# An antibody Fv against an archaeal DUF1922 protein

The target, a DUF1922 domain-containing protein from a Candidatus Bathyarchaeota archaeon, had this sequence: MKASSRKRYGIFRCRKCGGFNLAQLNFKTKTCPYCGARNSLSKVKFLAYASTWRAASEAVRRLKRLNK

The starting antibody Fv was: VH: QVQLVQSGAEVKKPGASVKVSCKASGYTSNEDIIQWVRQAPGQGLEWMGEILPALGITEYTENFKDRVTMTRDTSTSTVYMELSSLRSEDTAVYYCARYIFSPNGRSMTVVWGQGTLVTVSS VL: DIQMTQSPSSLSASVGDRVTITCGASENILEKLNWYQQKPGKAPKLLIYGADTLADGVPSRFSGSGSGTDFTLTISSLQPEDFATYYCQNDHGGTSTFGQGTKVEIK

The site spanned strand residues Arg13 and Leu47, a helical patch from Ala59 to Asn67, and the lysine-rich stretch from Leu41 to Phe46. All structures and binding outcomes here were computed, and none came from an assay. Binder residues are labelled VH or VL, and unlabelled residues belong to the target. Numbering is sequential along each chain, not by an antibody scheme. Each variant was built on, and compared with, the best design so far.

## Charged and nonpolar contacts across the site

The first variant, with tyrosine in place of VL Glu31 and tryptophan in place of VL Lys32, was predicted to bind far worse. In CDR-L1, the glutamate had hydrogen-bonded to Ser42, and the lysine to the backbone of Leu41 and Val44. No reliable pose emerged. The bulky rings may have fitted this polar edge poorly, although their effects could not be separated.

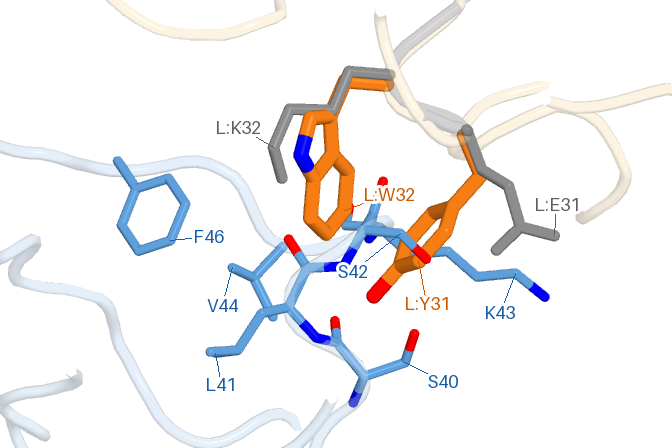
VL Glu31 to tyrosine and VL Lys32 to tryptophan near Ser42 and Lys43, overlaid on the earlier pose, with old side chains gray, new ones orange and target residues blue. Throughout, dashed lines are the polar contacts of just the one model drawn; only those that persist from model to model count as bonds in the text.

Aspartate in place of both VH Glu31 and VH Leu55 also gave far worse predicted binding. The glutamate had formed a salt bridge with Arg13, while the leucine lay against Ala59, Arg62 and Leu63. The complex could not be modelled with confidence. Shortening the first side chain, or charging the second beside a partly nonpolar helix face, could each have contributed.

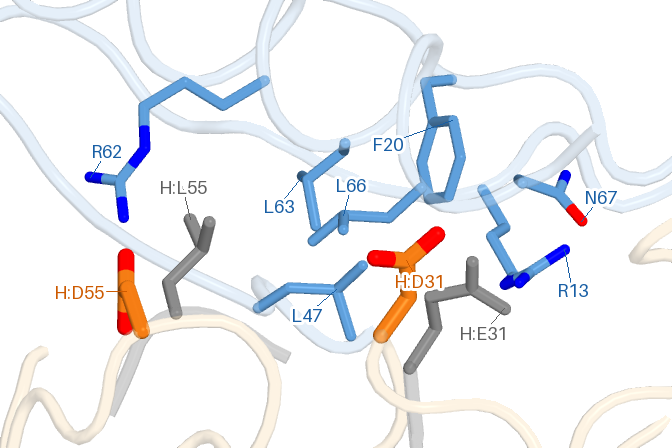
Aspartates at VH 31 and VH 55, overlaid on the earlier pose near Arg13, Arg62 and Leu63.

With glycine in place of VH Asn104, the Fv was predicted to bind worse. This CDR-H3 asparagine had only grazed Arg15 and Lys16, so its contacts did not explain why the pose became uncertain. Glycine may have loosened the loop.

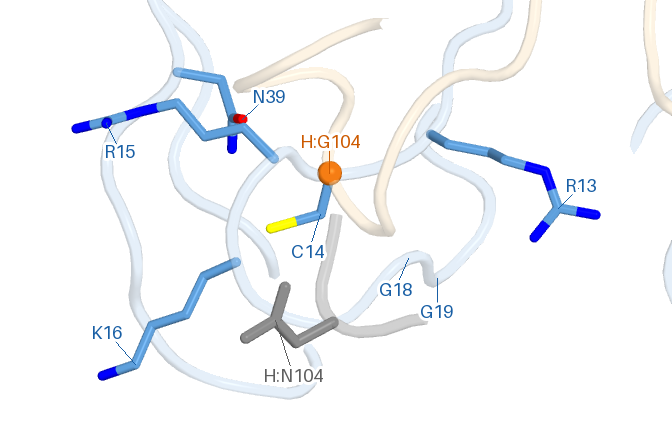
VH Asn104 to glycine, overlaid on the earlier pose near Arg15 and Lys16.

Alanine in place of VH Leu55, together with glycine in place of VL Asp52, was predicted to bind far worse. The pair removed most of the side chain resting on the helix and the carboxylate that paired with Lys43. No dependable pose remained to show which loss mattered more.

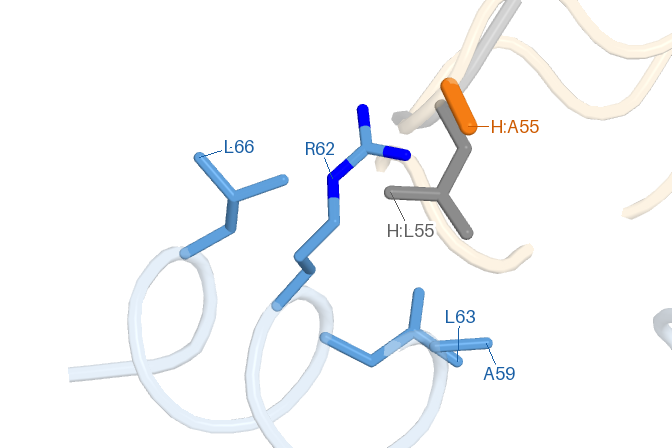
VH Leu55 to alanine, overlaid on the earlier pose beside Ala59, Arg62 and Leu63.

A variant with aspartate in place of VH Glu50 was predicted to bind far worse. The CDR-H2 glutamate had formed a salt bridge with Lys45, and the variant could not be placed reliably. Aspartate carries the same charge but is one methylene shorter, suggesting that reach mattered here.

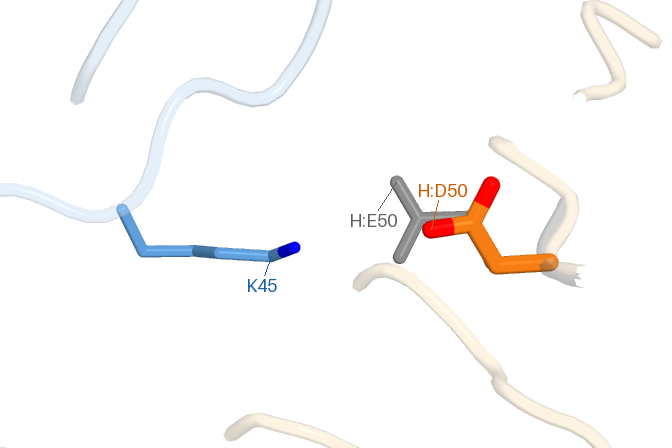
VH Glu50 to aspartate, overlaid on the earlier pose beside Lys45.

Tyrosine in place of VL Asp52 made predicted binding far worse. A large neutral ring could not reproduce the aspartate's salt bridge with Lys43, and the pose was unresolved. Like the earlier glycine variant, this was consistent with a need for negative charge at the position.

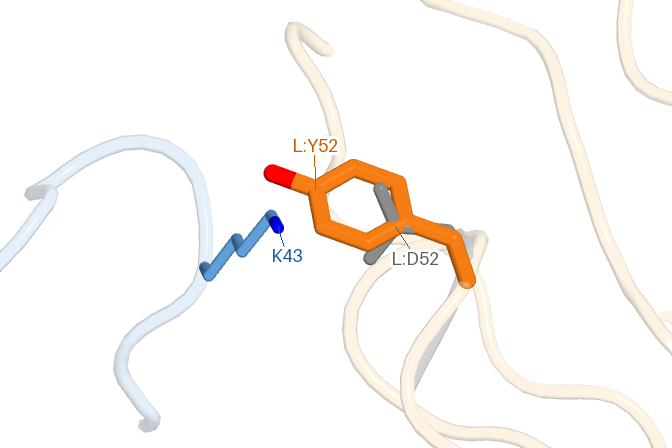
VL Asp52 to tyrosine, overlaid on the earlier pose beside Lys43.

## The light-chain loops at Leu25 and Lys43

Tyrosine in place of VL His92 was predicted to bind better and was carried forward. The CDR-L3 histidine had made no lasting contact, whereas the longer tyrosine rested on Leu25, plausibly covering nonpolar surface. VL Glu27 also gained a salt bridge with Arg6, and VH Arg106 a backbone hydrogen bond with Arg15. VL Leu30 moved from Ser42 to Asn26, and VL Glu31 released Ser42.

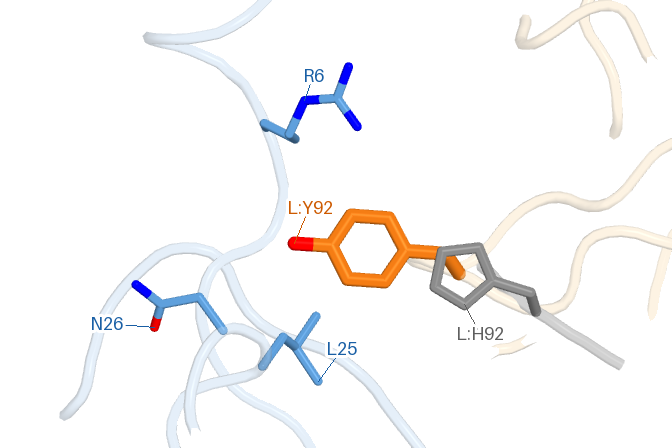
VL His92 to tyrosine, with Arg6, Leu25 and Asn26.

Predicted binding was far worse with serine in place of VL Gly50. The glycine's backbone had hydrogen-bonded to Lys43, and the serine variant had no trustworthy pose. Even a small side chain may have crowded the lysine or disturbed the CDR-L2 backbone.

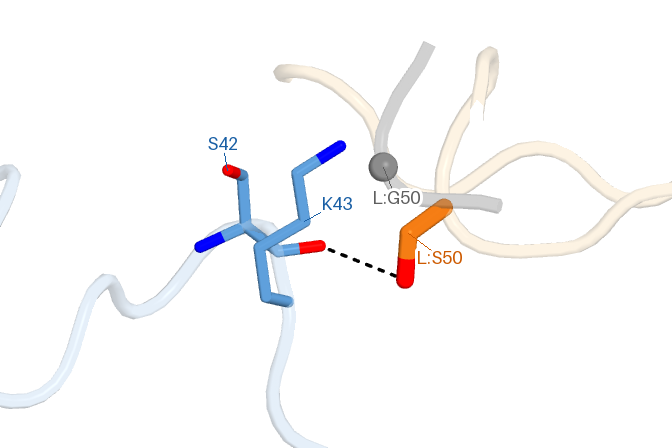
VL Gly50 to serine, with Ser42 and Lys43.

Valine in place of VH Leu52, combined with proline in place of VL Gly50, was predicted to bind worse. The shorter valine scarcely reached Leu47, against which the leucine had packed, and the proline touched Lys43 without the glycine's hydrogen bond. The pose shifted, bringing VH Asn30 onto Leu66 but breaking the salt bridge from VH Glu50 to Lys45. Neither substitution could be blamed alone.

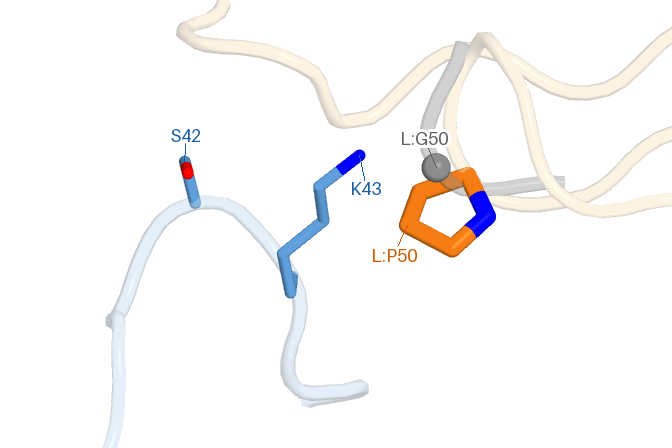
VL Gly50 to proline near Ser42 and Lys43, with the old binder overlaid on the new pose.

## The Arg15 loop and the stretch from Leu41 to Phe46

With glutamate in place of VH Arg106, the design was predicted to bind better, and the substitution was kept. The arginine's backbone hydrogen bond with Arg15 disappeared and the glutamate found no steady partner, although VH Phe101 gained contact with Val44. Direct contacts explained little, but reversing the charge may have eased repulsion from this strongly basic target.

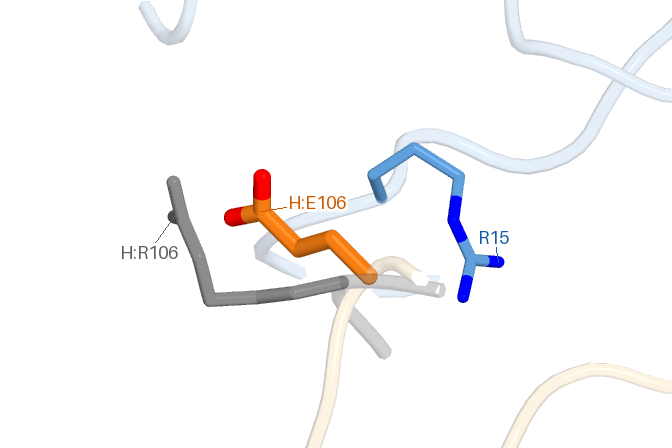
VH Arg106 to glutamate, with Arg15.

The variant carrying tyrosine in place of VL Lys32 was predicted to bind far worse. The lysine had hydrogen-bonded to the backbone of Leu41 and Val44 while lying against Ser42 and Phe46. As with tryptophan earlier, no reliable pose emerged, suggesting that this space suited a slender, flexible side chain more than a ring.

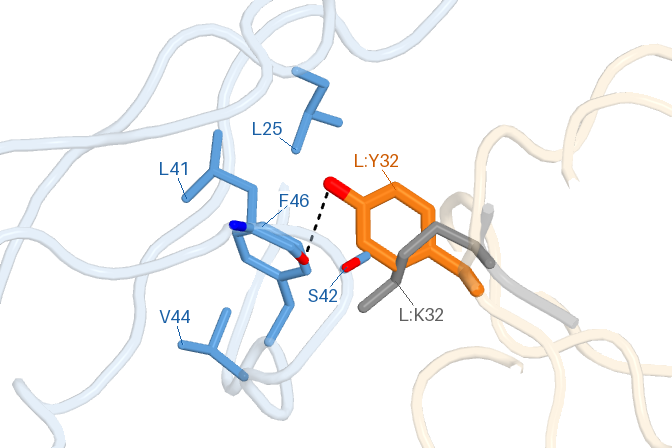
VL Lys32 to tyrosine, with Leu41, Ser42, Val44 and Phe46.

Aspartate in place of VL Thr53 was predicted to bind better and joined the best design so far. The threonine's hydrogen bond with Lys43 became a salt bridge, next to that of VL Asp52, probably compensating the lysine's charge more fully. Elsewhere, the backbone of VH Gly105 bonded to Arg15, while VH Glu59 lost its salt bridge with Lys7.

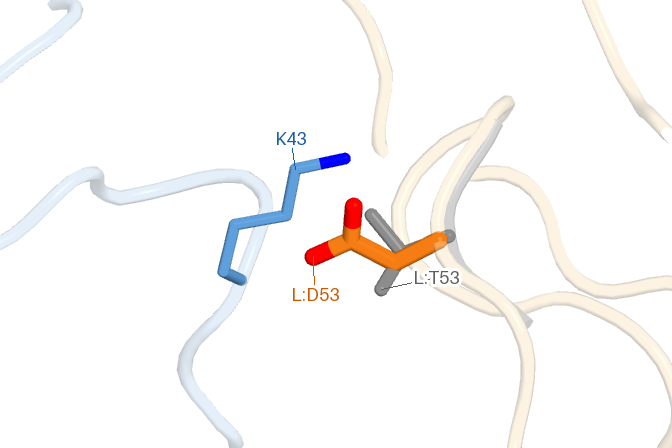
VL Thr53 to aspartate, with Lys43.

Asparagine in place of the new VL Asp53 led to worse predicted binding. The amide still touched Lys43 but formed no salt bridge, and the lysine's bonds with VL Gly50 and VL Asp52 were also lost, although VH Glu59 regained Lys7. Because asparagine and aspartate are similar in size, the comparison pointed to charge as the useful property.

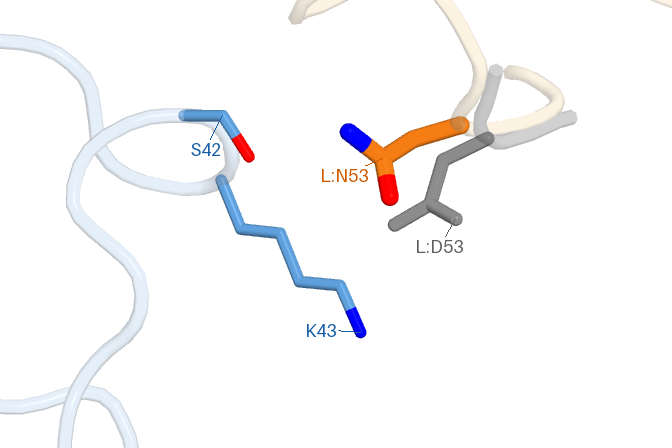
VL Asp53 to asparagine, with Ser42 and Lys43.

## Leu25 and the strand from Leu47 to Tyr49

With aspartate in place of VL Tyr92, the Fv was predicted to bind far worse. Contact with Leu25 gave way to a backbone hydrogen bond with Tyr49 as the pose shifted. VH Asp32 gained a salt bridge with Arg13, but VH Phe101 left Val44 and Lys45. Negative charge was apparently a poor exchange for a ring covering a leucine, even on a basic target.

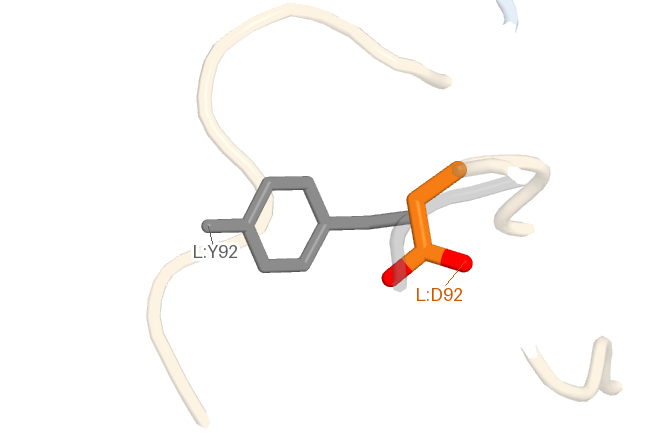
VL Tyr92 to aspartate, with the old binder overlaid on the new pose.

Lysine in place of VH Leu52 was likewise predicted to bind far worse. It still lay against Leu47, but VH Glu31 lost contact with Phe20, VH Leu55 with Arg62, and VH Phe101 with Val44, while a few contacts formed elsewhere. A positive charge probably suited this nonpolar spot poorly, given its basic surroundings.

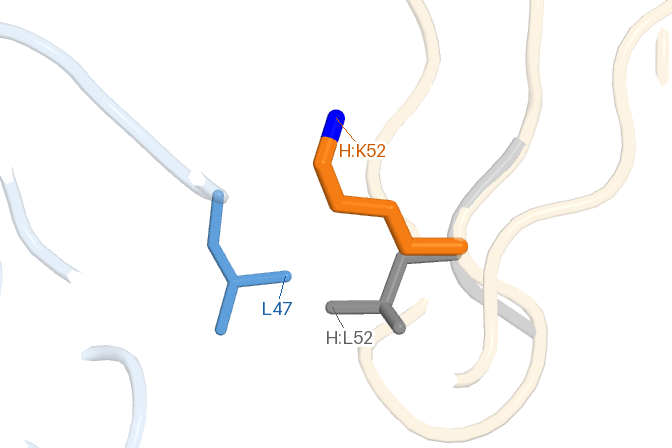
VH Leu52 to lysine beside Leu47, with the old binder overlaid on the new pose.

Proline in place of both VH Ile33 and VL Gly94 was predicted to bind better, and both were retained. VH Pro33 kept the isoleucine's contact with Leu47 but not with Lys45. VL Pro94 packed against Lys7 and Tyr49, where the glycine had only brushed Tyr49. VH Ile57 reached Ala48, while VL Lys32 lost its bonds to the Leu41 and Val44 backbone, which thus appeared dispensable. Added packing or stiffer loops may have helped, but neither proline was tested alone.

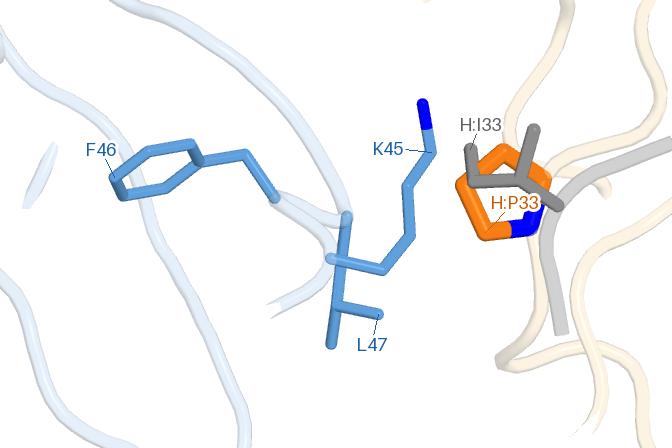
VH Ile33 to proline, with Lys45, Phe46 and Leu47.

## The complete interface

The best design overall carried VH Pro33, VH Glu106, VL Asp53, VL Tyr92 and VL Pro94. It had a confidently modelled interface and was predicted to bind far better than the starting Fv.

Its sequence was: VH: QVQLVQSGAEVKKPGASVKVSCKASGYTSNEDPIQWVRQAPGQGLEWMGEILPALGITEYTENFKDRVTMTRDTSTSTVYMELSSLRSEDTAVYYCARYIFSPNGESMTVVWGQGTLVTVSS VL: DIQMTQSPSSLSASVGDRVTITCGASENILEKLNWYQQKPGKAPKLLIYGADDLADGVPSRFSGSGSGTDFTLTISSLQPEDFATYYCQNDYGPTSTFGQGTKVEIK

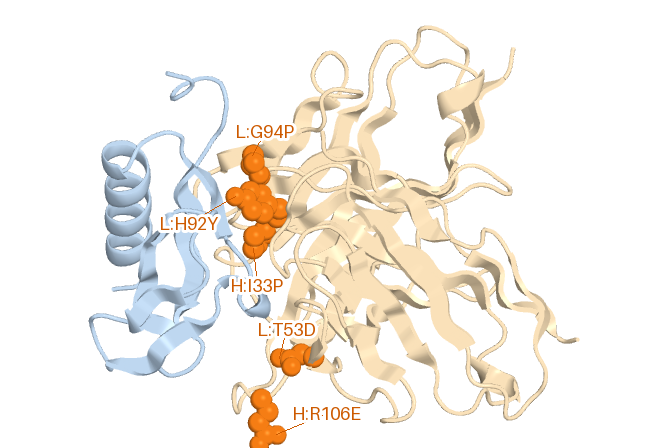
The final complex, with the target pale blue, the binder pale orange and side chains that differ from the start as orange spheres.

The predictions favored carboxylates placed precisely against the target's basic residues. VL Asp52 and VL Asp53 met Lys43, with VL Gly50 bonding through its backbone, while VL Asp91 and the full length of VH Glu50 met Lys45. VH Glu31 paired with Arg13 and VH Glu59 with Lys7, though neither was varied alone. Glutamate was also preferred to arginine at VH 106.

Between these charges, the predictions favored nonpolar cover: VL Tyr92 on Leu25, VH Leu52 on Leu47, VH Leu55 on the helix and VH Phe101 over Val44 and Lys45, with the prolines at VH 33 and VL 94 supported only as a pair. They argued against charge at VH 52 or VL 92, rings at VL 32, replacing VL Gly50, glycine at VH 104, and shortening or neutralizing the acids that held Lys43 and Lys45.